A helical surface that mixes greasy and charged side chains poses two problems at once: a binder must cover the hydrocarbon closely, yet leave each nearby charge either water or a partner. The site on this target, Novel plant SNARE 13 isoform X4 from Pentapetalae, was such a surface. Every structure and every conclusion about binding here came from computational prediction, not measurement.

The target sequence was: MATSLQMSPQVEQILGEIRDNFRFLANGFQRLDKIKDSNRQSKQLEELKDKMVECKRLIKEFDREIKDEEGKNPPEVNKQLNDEKQSMIECAGSKARQGAAR

The starting minibinder, 80 residues long, was: FNGLNSPYLREIFPGVSEEDARAIREAEQNPTPETFKKAAEVFRRAEARGEAEKYDLAVGFALGKVGSEEALRLFIELFM

Here is the predicted structure of the unmutated complex.
Amino acid sequence: MATSLQMSPQVEQILGEIRDNFRFLANGFQRLDKIKDSNRQSKQLEELKDKMVECKRLIKEFDREIKDEEGKNPPEVNKQLNDEKQSMIECAGSKARQGAAR
Amino acid sequence: FNGLNSPYLREIFPGVSEEDARAIREAEQNPTPETFKKAAEVFRRAEARGEAEKYDLAVGFALGKVGSEEALRLFIELFM
């Protein structure tokens, strides 16, 4: 039973995979700046491009899983699911930062 | 040491214009809400032109190099 503020375990897992892959990009891109050999730099860049493609696929899967959940639920639950999706994307830190600017 | 510039990004992503590459690079090197907004606008305009695939890696790499929570949020929002 989905509550008004709870995502499915699959959606939560996909978001975690997106975060993990994003962190891999962050680490890999920092290493790329330190590679002097152009052949190794190009190979590392191709690996990062492949990971970026995977990240995009995961984000599309994230959106698809939320859409699938919307199709299985009453309209009032779907509205709350959309609100939770936006909240997850906005991150708690961003909302706190916006409040501090006031 | 700050040897990175607009031509470097265009060597990797030749489908990105020099002006657009500069905006993306600025978000990478100086991550602020303003530079993120400008980089997002660059991607949105490219998307509207049907050129999203030429720009998505450049924007994604810049946000990935920043690696912050704010960069991840924008990364997800742009590619949904």
């Amino acid at each position: 039973m989905a509550t008004s503020l709870q995502m499915s375990p699959q959606v939560e897992q996909i978001l975690g995979e997106i975060r993990d892959n994003f962190r891999f990009l962050a680490n890999g891109f920092q290493r790329l700046d330190k590679i002097k050999d152009s052949n190794r730099q190009s190979k590392q860049l191709e690996e990062l491009k492949d990971k970026m493609v995977e990240c995009k696929r995961l984000i599309k899967e994230f959106d698809r899983e939320i859409k699938d959940e919307e199709g299985k639920n009453p309209p009032e639950v779907n509205k709350q699911l959309n609100d939770e999706k936006q909240s997850m994307i906005e991150c708690a830190g961003s909302k706190a930062r916006q409040g501090a600017a006031r | 040491f700050n040897g990175l510039n607009s031509p470097y990004l265009r060597e990797i992503f030749p489908g990105v214009s020099e002006e657009d590459a500069r905006a993306i690079r600025e978000a990478e090197q100086n991550p602020t809400p303003e530079t993120f907004k400008k980089a997002a606008e660059v991607f949105r305009r490219a998307e509207a032109r049907g050129e999203a695939e030429k720009y998505d890696l450049a924007v994604g790499f810049a946000l990935g190099k920043v690696g912050s929570e704010e960069a991840l949020r924008l990364f997800i929002e742009l590619f949904m």

Binder helices 4 and 5 made most of the contacts, lying against target Phe22, Phe29, Met52 and Ile59. Each mutant was compared with the baseline, the best design up to that point, and its replacements were discarded unless it took over that role.

With Glu28Phe/Arg73Lys/Phe75Ser, the binder was predicted to bind far worse. In helix 5, Phe75 had rested against target Phe22, Met52, Cys55 and Ile59, whereas serine reached only Phe22. Lys73 formed a salt bridge with target Glu90 but gave up arginine's contact with Ile89, and position 28 in helix 2 lost its faint touch on target Phe29. The binder also shifted on the target. A small polar residue in a greasy patch was a plausible culprit, though no replacement could be blamed alone.

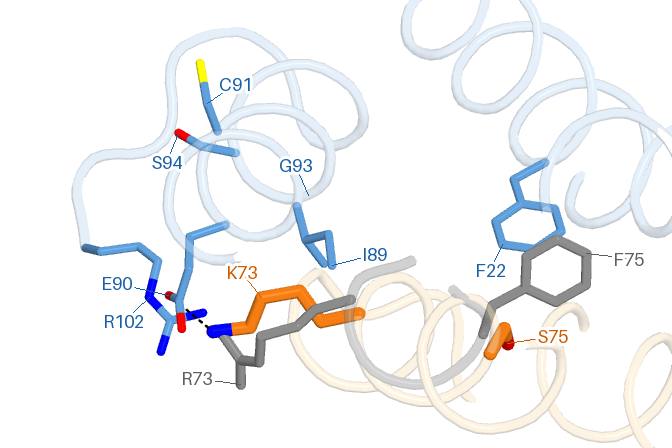
Phe75Ser and Arg73Lys near target Phe22, Ile89 and Glu90, with old side chains gray, new ones orange and target residues blue. Dashes in these pictures mark polar contacts in a single prediction; the description keeps to bonds found in a majority of the models.

Leu4Phe would probably leave binding untouched, according to the models. Neither side chain at this loop position held a lasting contact with the target, so the ring had nothing to cover.

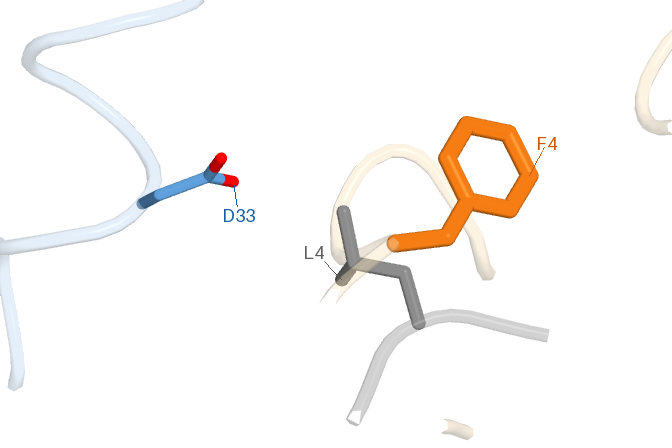
Leu4Phe, with target Asp33.

The Phe61Tyr mutant was set against the baseline, and its computed binding was superior. In helix 4, phenylalanine had touched target Phe29, Leu45, Leu48 and Lys49. Tyrosine kept Phe29, left the other three and hydrogen-bonded to target Asp33. A ring tipped with a hydroxyl seemed to suit this border between hydrocarbon and charge. The mutant became the baseline.

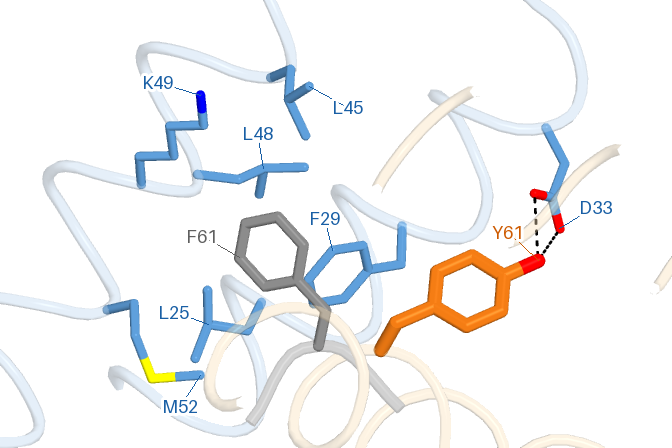
Phe61Tyr among target Phe29, Asp33, Leu45, Leu48 and Lys49.

The Phe75Arg mutant's predicted engagement with the target faded sharply. Phenylalanine had sat among target Phe22, Leu25, Met52, Cys55 and Ile59, and with arginine no reliable complex emerged. Burying a charge among those uncharged side chains was probably too costly.

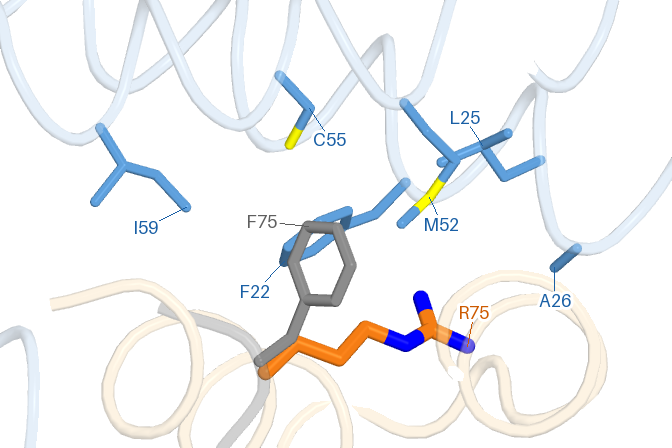
Phe75Arg beside target Phe22, Leu25, Met52, Cys55 and Ile59.

With Arg73His, the binder was expected to bind about equally well. Histidine retained the contact from helix 5 to target Ile89 and dropped the one to Glu90, suggesting that arginine's reach and charge were dispensable.

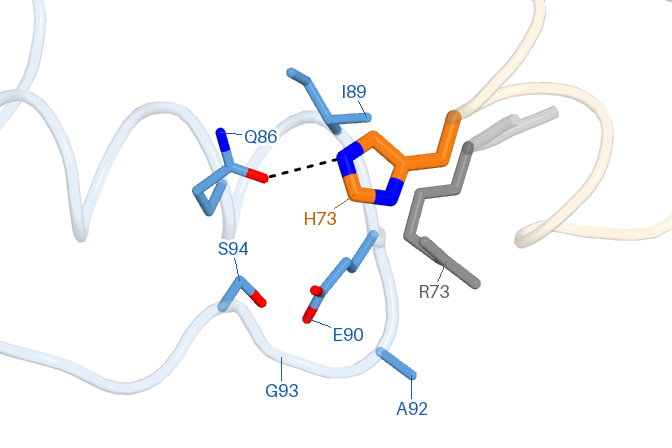
Arg73His near target Ile89 and Glu90.

Had Glu70Ile been adopted, predicted binding would have been severely compromised. This helix 5 glutamate had no persistent target contact, yet the mutant could not be placed with confidence. The contacts did not explain the loss.

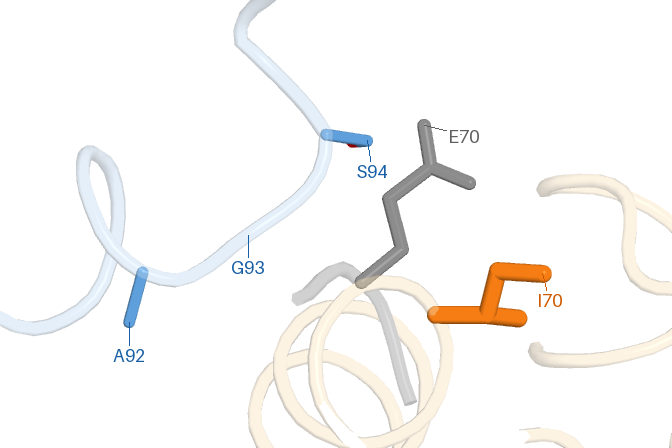
Glu70Ile, with the mutant laid onto the earlier design's pose, near target Ala92, Gly93 and Ser94.

Asp56Lys, compared with the baseline, proved far inferior in modelled binding. The binder's Asp56, in helix 4, had formed a salt bridge with the target's Lys56, and reversing its charge left no dependable binding arrangement. Two facing lysines presumably repelled each other.

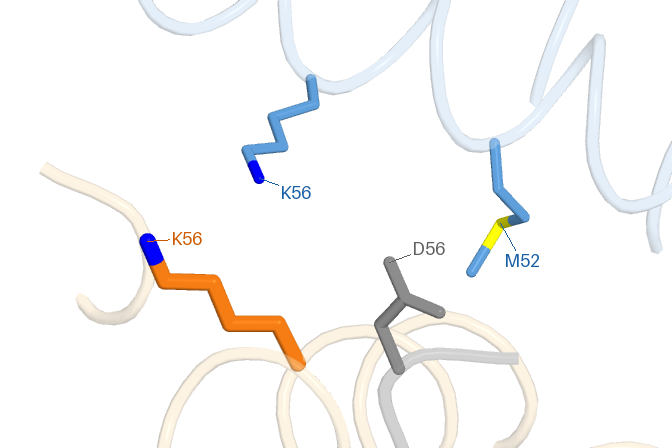
Binder Asp56Lys, with target Met52 and Lys56.

For Phe75Trp, computed engagement weakened. Tryptophan still met target Phe22, Leu25, Met52 and Cys55 but missed Ile59, and binder Leu63 came away from Phe22. The larger ring was apparently greasy enough but too bulky to settle well.

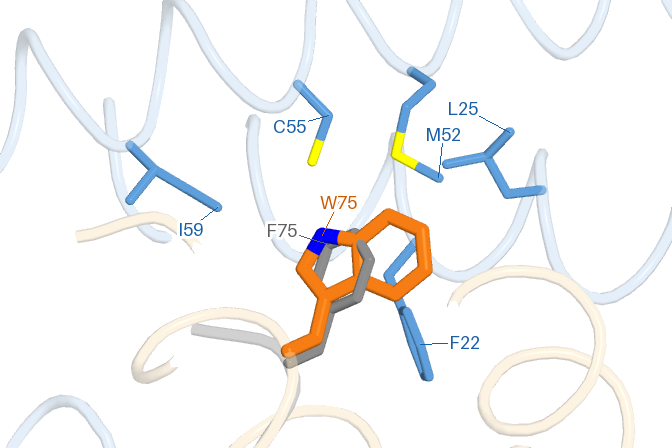
Phe75Trp among target Phe22, Leu25, Met52, Cys55 and Ile59.

Given Asp56Ser/Glu77Val/Met80Arg, the binder was predicted to bind much worse. Asp56 had paired with target Lys56, Glu77 in helix 5 had grazed Ile89, and the terminal Met80 had lain against Phe62, Asp63 and Lys85. The mutant yielded no credible complex. Removing the salt bridge or bringing arginine near target Lys85 could have hurt, but the effects were inseparable.

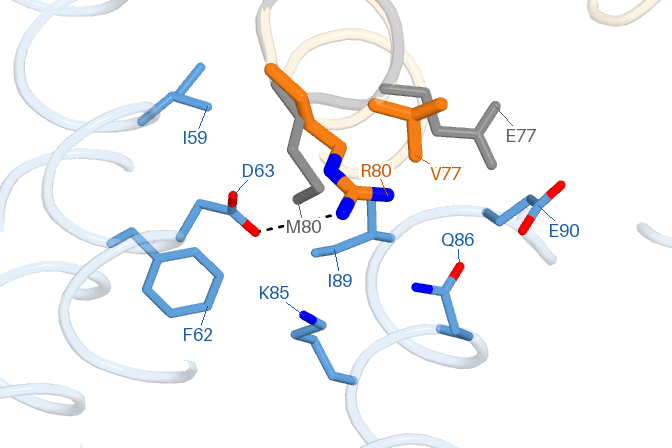
Met80Arg and Glu77Val near target Phe62, Asp63, Lys85 and Ile89.

If Leu72Thr were made, the calculations indicated, binding would be compromised. From helix 5, leucine had covered target Arg19 and Phe22. Threonine kept Phe22 and met Gly93 and Ala96 instead of Arg19, while binder Phe75 lost target Leu25. The shorter, more polar side chain probably made a poorer cover for the aromatic ring.

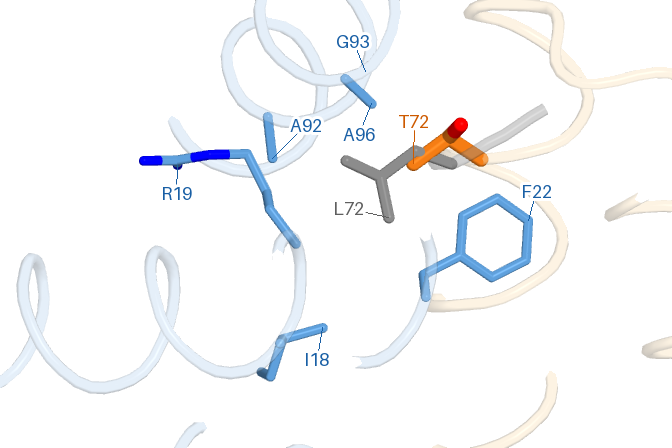
Leu72Thr near target Arg19, Phe22, Gly93 and Ala96.

The Tyr8Ser mutant was essentially indistinguishable from the baseline in predicted binding. Tyr8, in helix 1, had touched and hydrogen-bonded to target Asp33, while serine made no stable contact. That hydrogen bond seemed to be worth little, perhaps because water could serve as well.

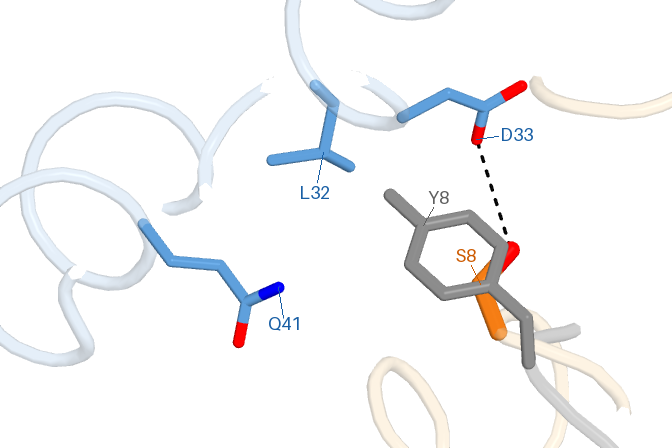
Tyr8Ser, with target Leu32, Asp33 and Gln41.

With Glu77Ser, modelled engagement remained steady. Serine sat against target Ile89, which glutamate had only brushed, and binder Pro33 reached target Gly93. However, binder Arg73 lost Ile89 and Phe75 lost Leu25, so gains and losses may have cancelled.

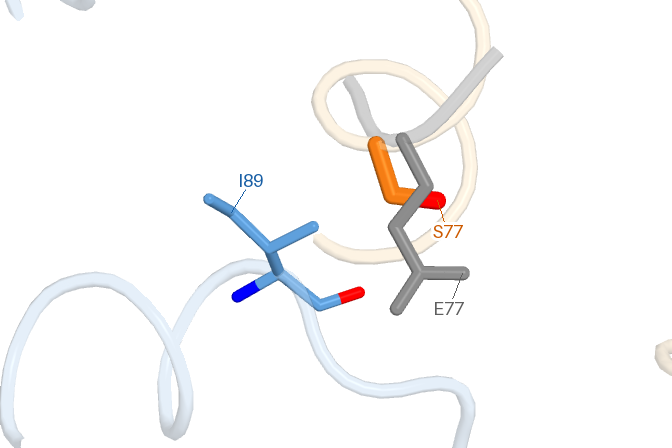
Glu77Ser beside target Ile89.

Carrying Asn5Arg, the binder was expected to bind about as well as before. This loop position had no regular target contact with either residue, so the added charge apparently went unused.

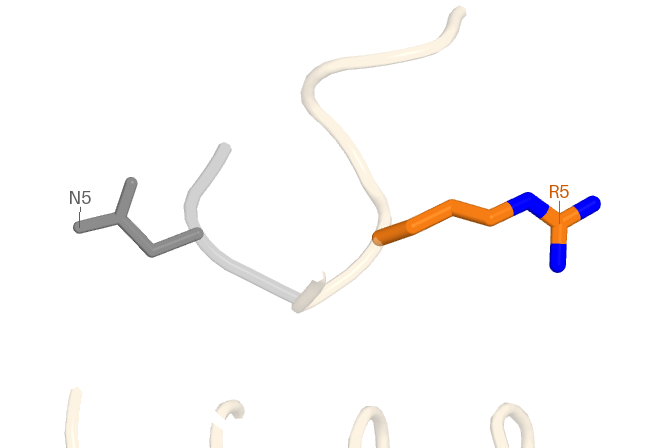
Asn5Arg, with the old binder laid onto the new pose and no target residue close enough to draw.

Were Phe75Leu made, predicted binding would be improved. Leucine kept only target Phe22 from the patch that phenylalanine had touched, and binder Leu63 lost Phe22. Elsewhere, backbone hydrogen bonds appeared between binder Gly64 and target Gln30 and between binder Phe79 and target Lys60, although binder Glu11 drew near the like-charged target Glu46. A compact hydrophobic residue may have let the helices seat better, which also fitted the poorer showing of tryptophan and the polar residues here. This mutant became the baseline.

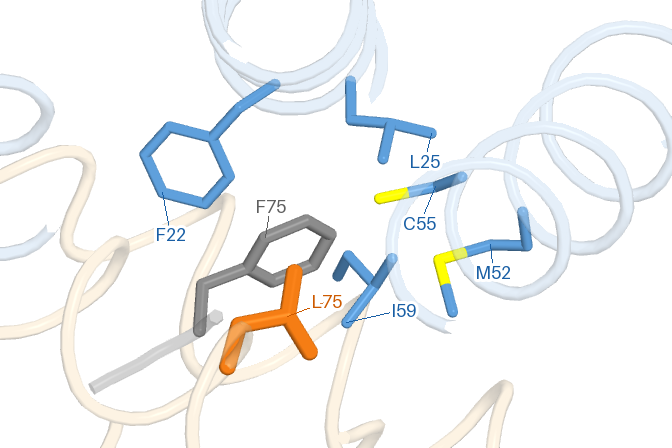
Phe75Leu, with target Phe22, Leu25, Met52, Cys55 and Ile59.

Set against that baseline, Pro14Ala/Gly64Ala/Met80Ala showed superior computed binding. Loop position 14 stayed clear of the target. In helix 4, Ala64 exchanged glycine's hydrogen bond to target Gln30 for contact with Leu25 and Phe29. Ala80 kept target Asp63 and the backbone bond to Lys60 but released Ile59, Phe62 and Ile89. Binder Ile76 now reached target Phe62 and binder Ile12 reached Phe29, while binder Lys65 and Glu69 lost Gln30 and Ser94, respectively. Alanine favors helices more than glycine does, and its methyl group may have filled a gap at position 64, but credit belonged to the set. All three were carried forward.

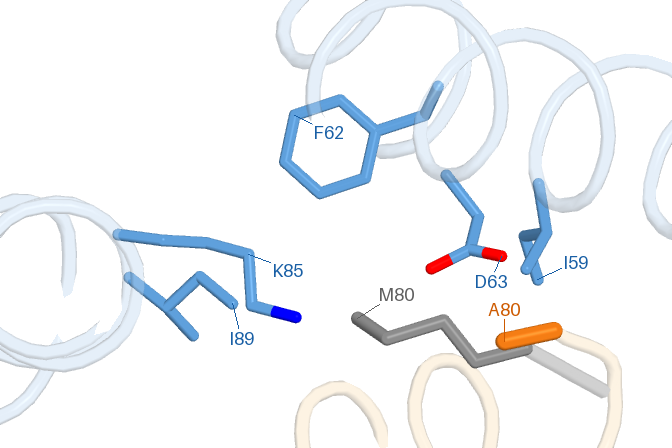
Met80Ala near target Ile59, Phe62, Asp63 and Ile89.

The Tyr8Phe mutant's predicted engagement held steady. Phenylalanine lay against target Leu32, Asp33 and Gln41 without tyrosine's hydrogen bond to Asp33, and binder Ile76 picked up target Ile89. As with serine, losing that bond appeared to matter little.

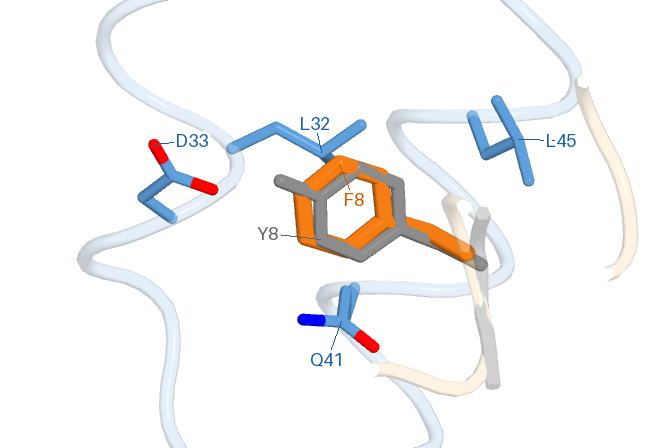
Tyr8Phe beside target Leu32, Asp33 and Gln41.

With Ala52Ser/Ala71Leu/Leu72Lys, the binder was predicted to bind far worse. Position 52 in helix 4 still just skimmed target Lys56, and Leu71 in helix 5 lost alanine's slight contact with target Phe22. Lys72 kept Phe22 but put a positive charge beside target Arg19, where leucine had nestled. The binder moved, its Glu47 gaining a salt bridge to target Lys60 as its Glu11 lost one to Lys49 and its Leu57 left Met52. Repulsion at position 72 was a reasonable suspect, though it was not tested alone.

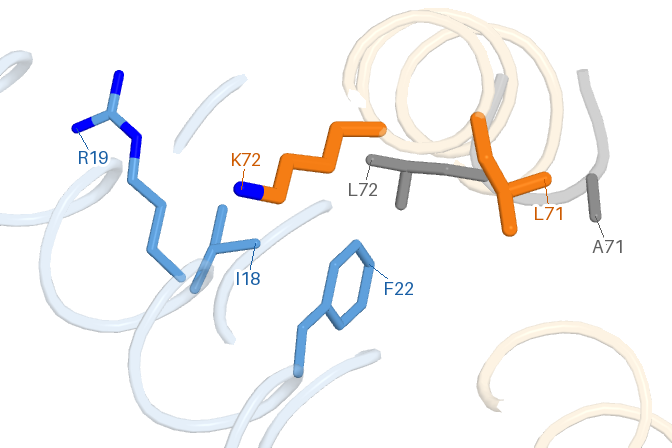
Leu72Lys and Ala71Leu, with target Ile18, Arg19 and Phe22.

The best design overall carried Pro14Ala/Phe61Tyr/Gly64Ala/Phe75Leu/Met80Ala, had a confidently modelled interface and was predicted to bind far better than the start.

Its sequence was: FNGLNSPYLREIFAGVSEEDARAIREAEQNPTPETFKKAAEVFRRAEARGEAEKYDLAVGYALAKVGSEEALRLLIELFA

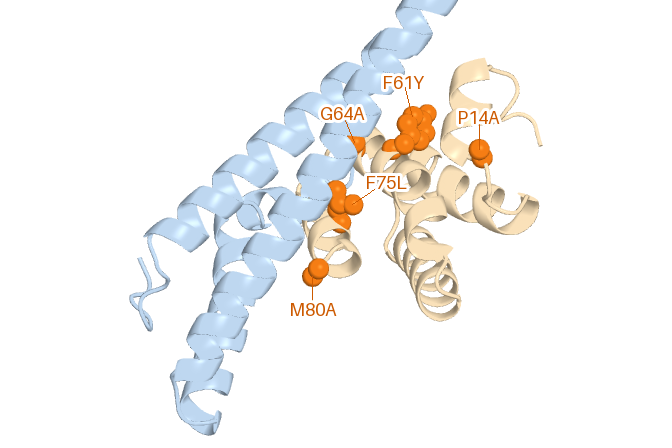
The whole final complex, with the target pale blue, the binder pale orange and side chains that differ from the start as orange spheres.

The predictions favored hydrophobic cover of moderate size around target Phe22, with leucine at binder positions 72 and 75. At target Phe29 they favored Tyr61, although its hydrogen bond to Asp33 was absent from the final model. Ala64 beside it and Ala80 at the terminus were supported only as a set with Ala14. Binder Ile12, Leu57, Ile76 and Phe79, never varied, extended the cover over target Leu45, Met52, Ile59 and Phe62.

Around that core, the models favored an acid at binder position 56 facing target Lys56, and also paired binder Glu11, Lys65 and Glu69 with target Lys49, Asp33 and Arg19. Binder positions 4, 5, 8, 73 and 77 tolerated the single replacements tried. The predictions argued against charge or extra bulk at 75, a polar residue at 72, a positive charge facing target Lys56 and, for reasons unexplained, isoleucine in place of Glu70.